The target is a PepSY domain-containing protein from Roseobacteraceae. The site on it spans helices, strands and loops, and mixes hydrophobic side chains with acidic and polar ones.

Target sequence: MSKLLLSTAAVLMLAAPAFAEDMKCNVPDQTTWMSQEDLTTMYVEQGYEVKNIKIDEGCYEIYGIDANGERVEIYVDPVTGIPVDAMSEESSDS

The binder is a 119-residue nanobody that starts as: QVQLVESGGGLVQAGGSLRLSCAASGYSISTSPMGWYRQAPGKERELVAGINWRGDGTYYADSVKGRFTISRDNAKNTVYLQMNSLKPEDTAVYYCAAFRGGSSRPEYWGQGTQVTVSS

Predicted starting complex, target first:
């Protein structure tokens, strides 16, 4: 062994946590949200039976029965009423 | 029976603008959230803009915020996408879509209109 003893401290530089938010929706300006009445009207007009609407994880969560008679629990964007699963995540260039 | 028909696509230089229209027939959009999707070659279709049934709540993907504006005219049964400050990466087929109920998959799709942005 040469006379060199190197202890390279692997500096665990802070992995800045990604801006991890626990919420499915992050639209803090609630003045832009649909009212629960408007959301209900929209779904009833499409043949749904709306049982309850709650705010959960920053989204509206709709509990109800769809037009086929199936129970549904749907998270929707509170501004547009579009299901959260339909919204694209940030795409990365490859 | 139901049709969504897009128009307004074409070739444009980077920095330019286009306005897309989506006319619906056989279906009233007045109770639906509406969206514009795009699909670039070799990529999955992505939602770039959405609008609630009244037109006062909108969604934009981060890649288009501040450049694209979605709007609707329920009396004409039509949805619009104003695209400003276009970039080559905006090149795609743009599709109009109607959401029905709680389905994350749109119930109705248009055939698409090509937008090509040259550098």
């Amino acid at each position: 062994m040469s006379k060199l003893l190197l202890s390279t401290a692997a500096v665990l530089m802070l992995a800045a946590p990604a801006f991890a938010e626990d919420m499915k929706c992050n639209v803090p300006d609630q003045t832009t949200w649909m009212s629960q009445e408007d959301l209900t009207t929209m779904y009833v007009e499409q043949g749904y039976e709306v049982k309850n609407i709650k705010i959960d994880e920053g989204c509206y969560e709709i509990y109800g029965i769809d037009a086929n008679g199936e129970r549904v629990e749907i998270y929707v964007d509170p501004v547009t009423g579009i299901p959260v699963d339909a919204m694209s995540e940030e795409s990365s260039d490859s | 029976q139901v049709q969504l028909v897009e128009s307004g696509g074409g070739l444009v230089q980077a920095g330019g603008s286009l306005r897309l229209s989506c006319a619906a027939s056989g279906y009233s959009i007045s109770t639906s959230p509406m969206g514009w999707y795009r699909q670039a070659p070799g990529k999955e279709r992505e939602l770039v803009a959405g609008i609630n049934w009244r037109g006062d709540g909108t969604y934009y993907a981060d890649s288009v915020k501040g450049r694209f504006t979605i709007s609707r005219d329920n009396a004409k049964n039509t949805v619009y996408l104003q695209m400003n400050s276009l970039k080559p990466e905006d090149t795609a087929v743009y599709y109009c879509a109607a959401f029905r109920g709680g389905s994350s998959r749109p119930e109705y799709w248009g055939q698409g209109t090509q937008v090509t942005v040259s550098s």

Numbering is sequential along each chain, not by an antibody scheme. All structures and effects on binding described here are computed, not measured.

At the start, the binder's CDR1 and CDR2 loops meet the target's helix from Asp38 to Gln46 and its loop around Thr80. CDR3 reaches the target's Tyr43, Gln46, Tyr48, Ile82, Asp85 and Ala86. Each variant is made from the working design, the best one so far, and compared with it.

What happens when Gly50Tyr and Arg100Glu enter the starting design? Predicted binding is weaker, and both are dropped. In CDR2, Gly50 grazes the target's Thr80 and Ile82, while Arg100 in CDR3 rests against target Gln46. The variant cannot be placed reliably, so its contacts are unknown. Tyrosine may crowd the interface, and glutamate may suit this acidic target poorly.

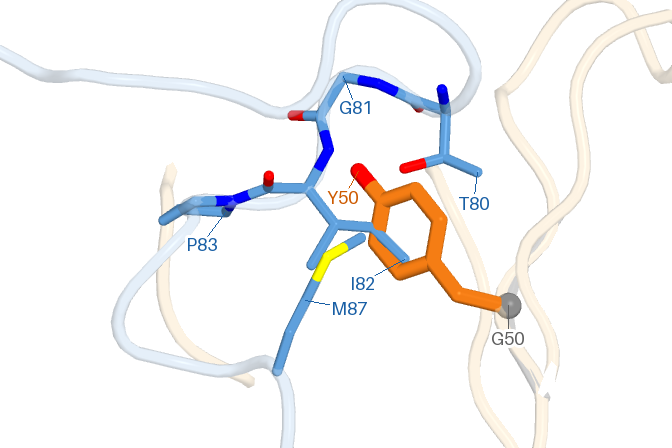
Gly50Tyr laid onto the earlier pose, with the old residue gray, the new orange, and target Thr80, Ile82 and Met87 blue. In every panel, a dashed line is a polar contact in that particular model; the text goes by what most predictions agree on, which may be fewer bonds.

How does Asn52Leu with Gly101Glu fare? This variant is a poorer predicted binder. Asn52 in CDR2 hydrogen-bonds to the backbone of target Val79, and the backbone of Gly101 in CDR3 bonds to target Tyr43 and Gln46. Position 101 may need glycine's flexibility, but the new pose is uncertain and either mutation could be responsible.

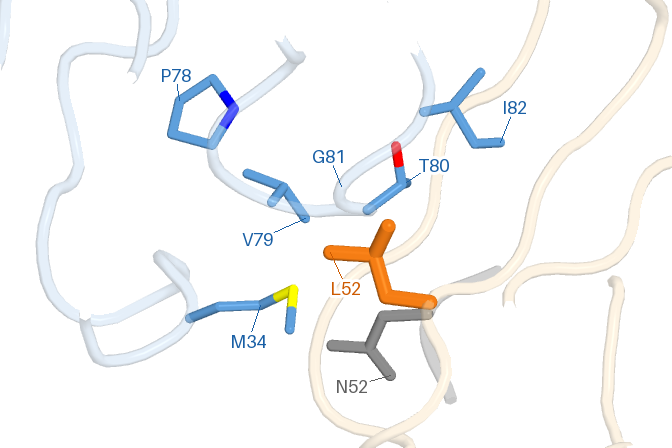
Asn52Leu laid onto the earlier pose, near target Val79 and Thr80.

What do Pro33Val and Arg54Gly do together? They are expected to hurt. Pro33 in CDR1 sits against the target's hydrophobic Met42 and Ile82, and Arg54 in CDR2 forms a salt bridge with target Asp38. The variant gives up both a rigid ring and a positive charge, and no dependable pose emerges.

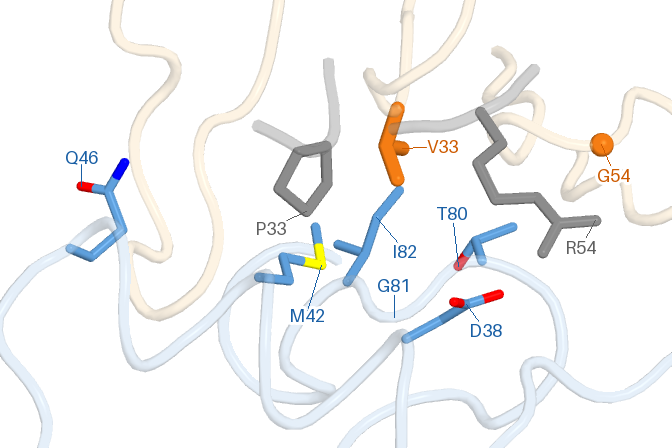
Pro33Val and Arg54Gly with target Asp38, Met42 and Ile82.

And if Arg54Gly is paired with Ile29Leu? Predicted binding is about the same, so the working design stays. Position 29 in CDR1 makes no lasting contact with either side chain, and Gly54 loses the bridge to target Asp38. That bridge seems dispensable here, which makes Pro33Val the likelier cause of the previous loss.

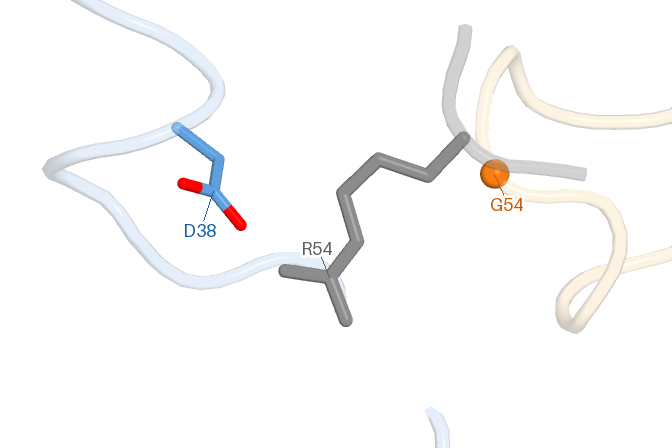
Arg54Gly beside target Asp38.

What is the effect of Arg54Lys with Gly57Ser? The modelled interaction gets weaker. Lysine keeps the charge that pairs with target Asp38, while serine adds a side chain where CDR2 brushes target Val79 and Thr80. Since losing Arg54 seems tolerable, suspicion falls on Gly57Ser, though the pose is too uncertain to confirm it.

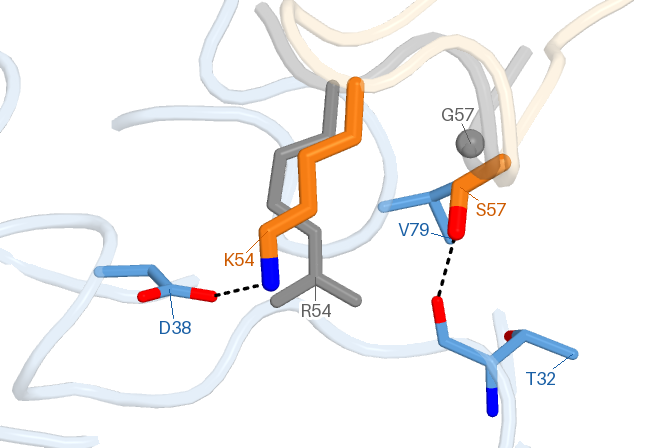
Gly57Ser and Arg54Lys with target Thr32, Asp38 and Val79.

How does CDR1 respond to Pro33Met and Met34Tyr? Predicted binding is weaker. The binder's Pro33 lies against target Met42 and Ile82, and its Met34 only just reaches the latter. Larger residues may disturb this fit or the loop's shape, but there is no trustworthy pose to inspect.

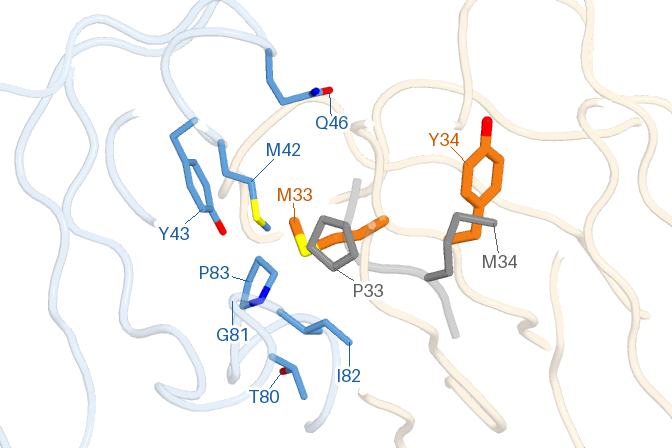
Pro33Met and Met34Tyr with target Met42, Tyr43 and Ile82.

What comes of Ser104Pro and Arg105Gly in CDR3? The variant is a better predicted binder and becomes the working design. Ser104 rests on target Asp85 and Ala86; proline keeps the first contact and makes a backbone-to-backbone hydrogen bond with Ala86. Arg105 has no steady partner, and Gly105 skims the same alanine.

Elsewhere, the binder's framework Tyr37 gains a hydrogen bond to the backbone of target Ala86, and its Leu47 and Phe99 gain contacts with target Ile82 and Pro83, respectively. A rigid proline beside a flexible glycine may seat the loop better, though their contributions cannot be separated.

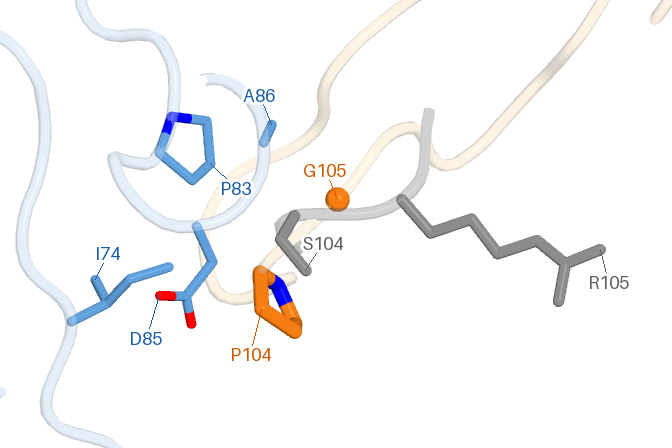
Ser104Pro and Arg105Gly with target Pro83, Asp85 and Ala86.

What do Arg100Leu and Pro106Tyr do to this design? They are expected to hurt. Arg100 now hydrogen-bonds to the backbone of target Gln46, which leucine merely brushes. Position 106 trades a faint contact with target Ala86 for one with target Asn68, and the binder's Pro104 loses its backbone bond, suggesting that CDR3 shifts.

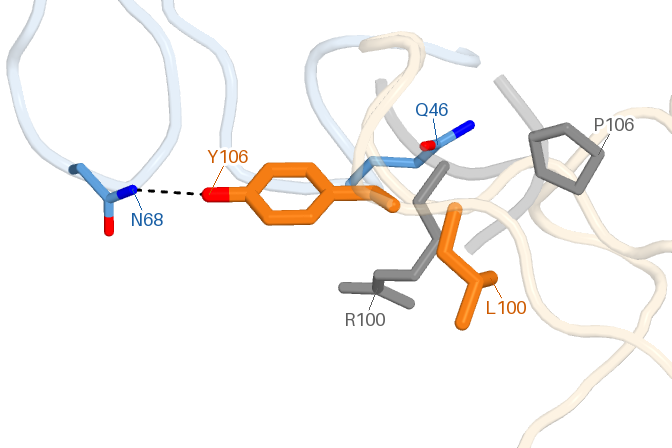
Pro106Tyr and Arg100Leu near target Gln46 and Asn68, with the old binder laid onto the new pose.

How does Pro33Leu with Phe99Pro turn out? Predicted binding is much weaker. In the working design, Pro33 contacts target Met42 and Gly81, and Phe99 in CDR3 covers target Ile82, Pro83 and Ala86. The variant has no reliable pose, plausibly because two hydrophobic contacts are disturbed at once.

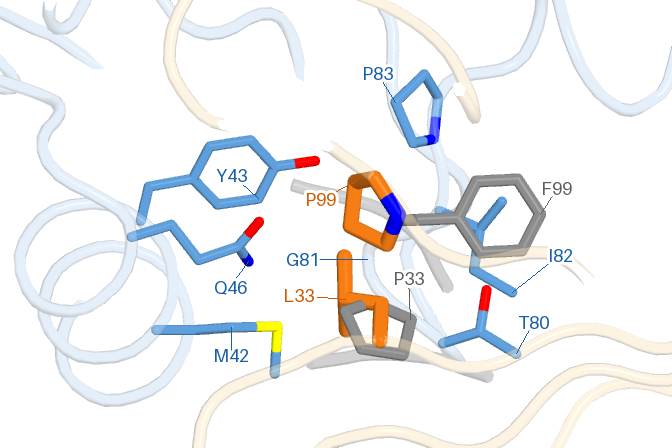
Pro33Leu and Phe99Pro with target Met42, Gly81, Ile82 and Pro83.

What about Gly50Ser with Arg100Lys? The modelled interaction gets much weaker. Gly50 lies close to target Thr80 and Ile82, where even serine may not fit. Lysine keeps the charge of Arg100 but may not keep its bond to target Gln46. With the pose unresolved, this variant alone cannot distinguish the two.

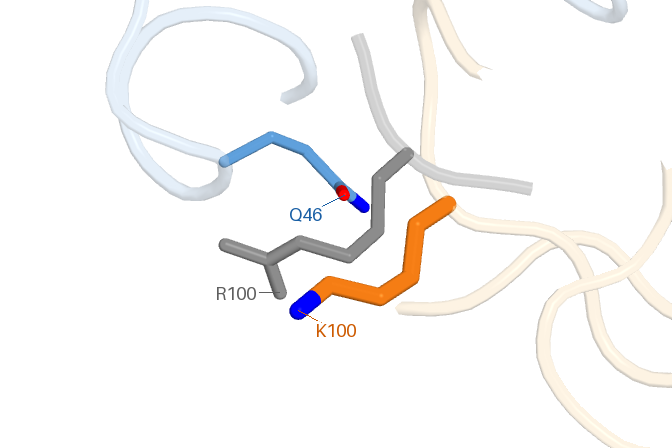
Arg100Lys beside target Gln46.

What follows from Tyr27Phe and Ile51Phe? The variant is a far poorer predicted binder. Tyr27 in CDR1 has no stable target contact, and Ile51 in CDR2 only grazes target Thr80 and Ile82. These contacts do not explain the loss, and the new pose is uncertain. A ring at 51 might distort the base of CDR2.

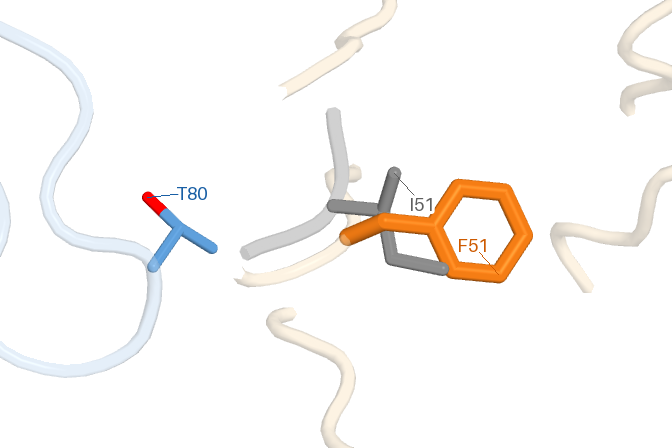
Ile51Phe beside target Thr80.

And Tyr27Phe with Gly101His? Predicted binding is weaker. Position 27 still makes no steady contact. His101 keeps glycine's backbone hydrogen bond to target Gln46, leans on that residue and adds a backbone bond to target Tyr48. Added contacts do not account for a loss, so perhaps the loop is less strained with glycine.

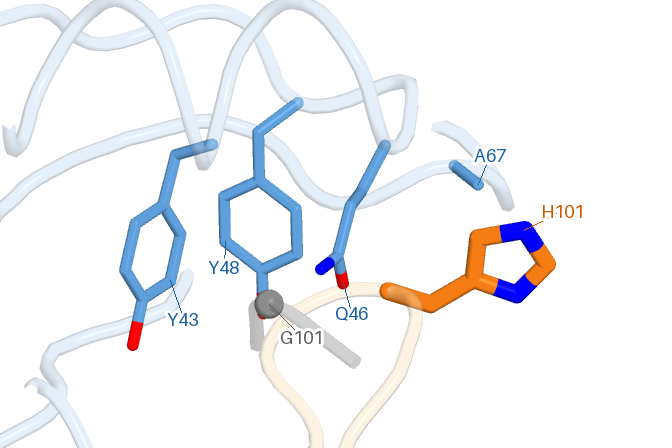
Gly101His with target Tyr43, Gln46 and Tyr48.

What happens with Asn52Gly and Gly102Leu? The modelled interaction gets much stronger, and both are carried forward. Gly102 in CDR3 hardly reaches the target, whereas leucine settles among the target's Tyr43, Tyr48, Ile62, Gly64, Val72 and Ile74. Burying a nonpolar side chain in this hydrophobic pocket is a plausible source of the gain, although it is not tested alone.

Gly52 gives up the hydrogen bond to target Val79 and most of the contact with target Thr80. Next door, the binder's Trp53 gains a hydrogen bond to target Asp38 and contact with target Glu45, and its Arg54 now also presses against that aspartate. Binder Leu47 loses touch with target Ile82.

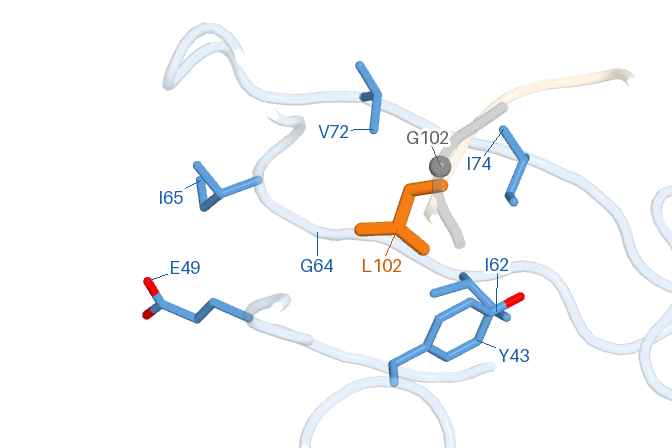
Gly102Leu with target Tyr43, Ile62, Val72 and Ile74.

How do Trp53Asn and Gly57Gln in CDR2 affect the design? They are expected to hurt. Trp53 spreads across the target's Asp38, Thr41, Met42 and Glu45, while the smaller asparagine keeps only Met42. Gln57 makes fuller contact with target Val79 than glycine does, but apparently cannot make up for the lost cover of the helix.

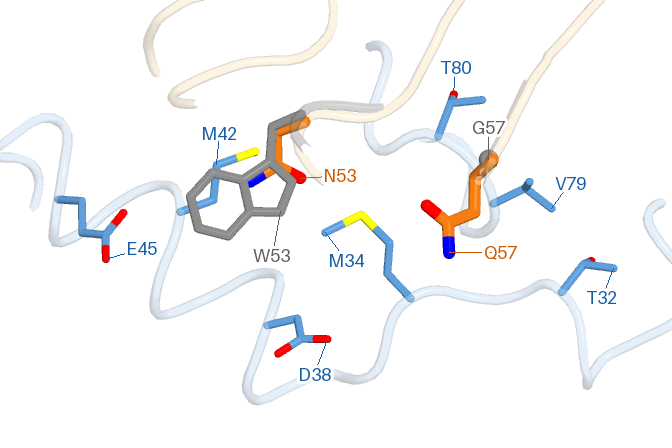
Trp53Asn and Gly57Gln with target Asp38, Met42, Glu45 and Val79.

What is the result of Gly50Trp with Trp53Leu? Predicted binding is far weaker. Leucine cannot supply tryptophan's broad ring or its hydrogen bond to target Asp38, and Trp50 adds great bulk near target Thr80 and Ile82. Like the other variants that replace Gly50, this one cannot be placed with confidence, which suggests little room there.

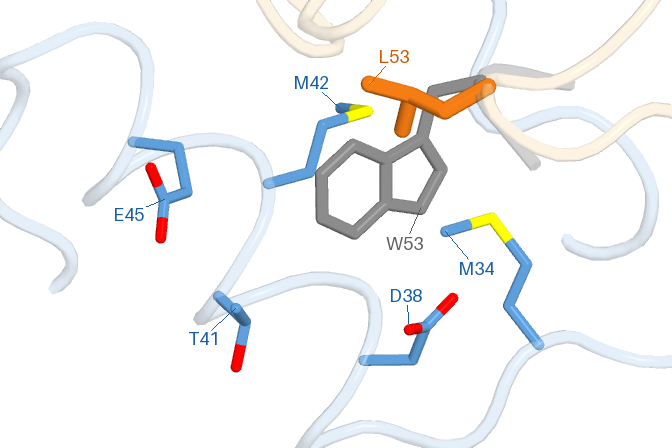
Trp53Leu laid onto the earlier pose, near target Asp38, Thr41, Met42 and Glu45.

How does Gly52Ser with Arg100Lys fare? Predicted binding is stronger, and this becomes the working design. Serine rests against target Thr80, which glycine only skims. Lysine gives up arginine's contacts with target Gln46 and lies against target Tyr48, whose ring can suit a long, positively charged side chain. The binder's Leu47 regains target Ile82, and its Leu102 reaches target Ile65.

Either mutation may drive the gain. Lysine's acceptance here also hints that Gly50Ser causes the loss in their earlier pairing, although the surrounding design differs.

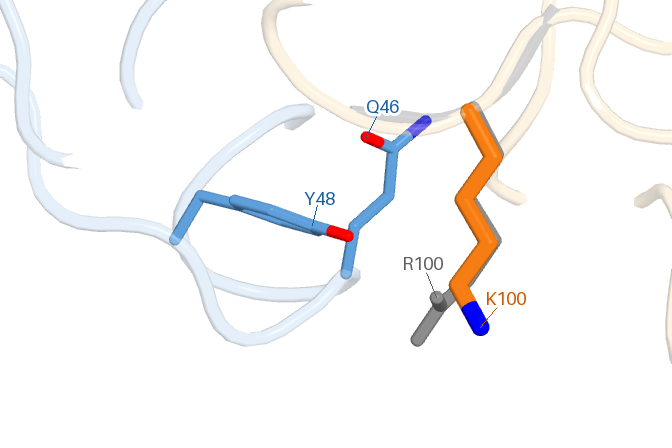
Arg100Lys with target Gln46 and Tyr48.

What do Trp53Ser and Leu102Gly do? They make a much poorer predicted binder. Serine leaves only faint contacts with target Met42 and Thr80, and glycine all but empties the hydrophobic pocket. The binder's Leu47, Lys100 and Pro104 also lose contacts, and a backbone bond from its Gly101 to target Tyr48 does not compensate. The two large side chains probably act as anchors.

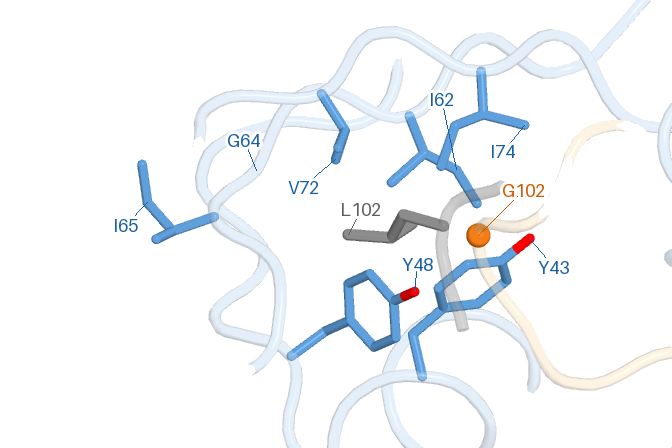
Leu102Gly with target Tyr43, Ile62, Ile65, Val72 and Ile74.

What comes of Gly57Leu with Phe99Gly? The modelled interaction gets far weaker. Gly99 has none of phenylalanine's contacts with target Ile82, Pro83 and Ala86. The binder adopts a different pose, with position 57 moving from beside target Val79 and Thr80 onto target Met42, Tyr43, Gln46 and Pro83. Losing the ring and adding a hydrophobic residue elsewhere may both encourage the move.

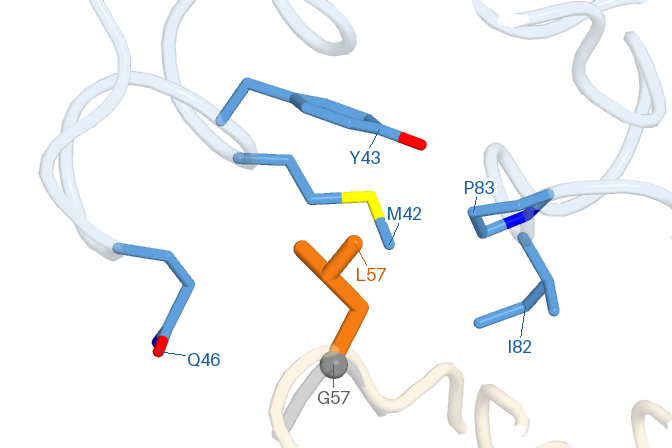
Gly57Leu near target Met42, Tyr43, Gln46 and Pro83, with the old binder laid onto the new pose.

How do Thr31Leu and Leu102Phe compare with the working design? Predicted binding is essentially unchanged, and neither is kept. Leu31 in CDR1 retains the backbone hydrogen bond to target Gln46 and adds contact with target Glu45. Phe102 fills much the same pocket as leucine, gaining target Tyr48 and losing target Ile62, so the pocket appears to accept either.

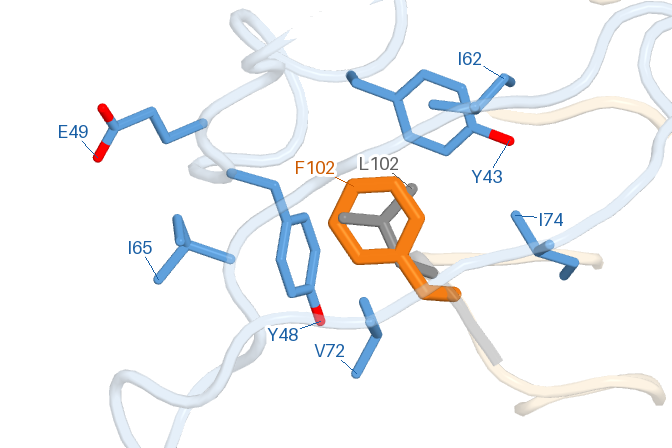
Leu102Phe with target Tyr43, Tyr48, Ile62, Val72 and Ile74.

The best design overall carries Asn52Ser, Arg100Lys, Gly102Leu, Ser104Pro and Arg105Gly. It is a far better predicted binder than the starting nanobody, and its interface is modelled with confidence.

Final sequence: QVQLVESGGGLVQAGGSLRLSCAASGYSISTSPMGWYRQAPGKERELVAGISWRGDGTYYADSVKGRFTISRDNAKNTVYLQMNSLKPEDTAVYYCAAFKGLSPGPEYWGQGTQVTVSS

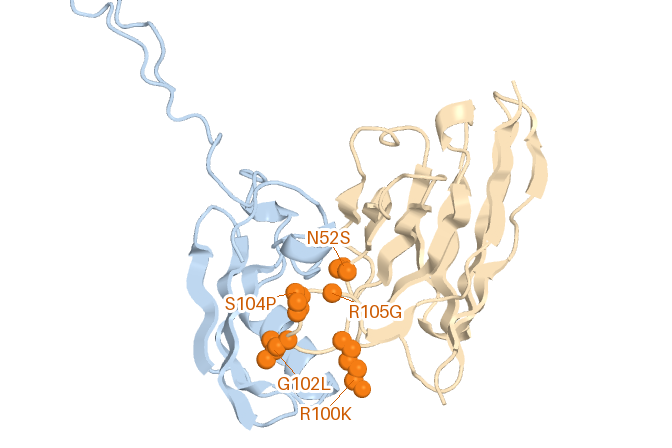
The final complex, with the target pale blue, the binder pale orange and the side chains that differ from the start as orange spheres.

Against this target, the predictions favor three large hydrophobic side chains on the binder. Leucine or phenylalanine at 102 fills the pocket around target Tyr43, Val72 and Ile74. Tryptophan at 53 covers the target helix and hydrogen-bonds to its Asp38. Phenylalanine at 99 covers target Ile82, Pro83 and Ala86.

Around these, they favor Pro104 with Gly105, where binder and target backbones meet at target Ala86, and a small serine at 52 with lysine at 100, against target Thr80 and Tyr48. The binder's Tyr37 also bonds to target Ala86, and its Leu47 and Tyr59 contact target Met87, though none of the three is varied. The salt bridge from binder Arg54 looks optional, at least in the starting design.

Because mutations come in pairs, advice on single positions is an inference. Within that limit, the predictions favor keeping the binder's Pro33, Ile51 and Pro106, avoiding side chains in place of its glycines at 50, 57 and 101, and not shrinking the residues at 53, 99 and 102.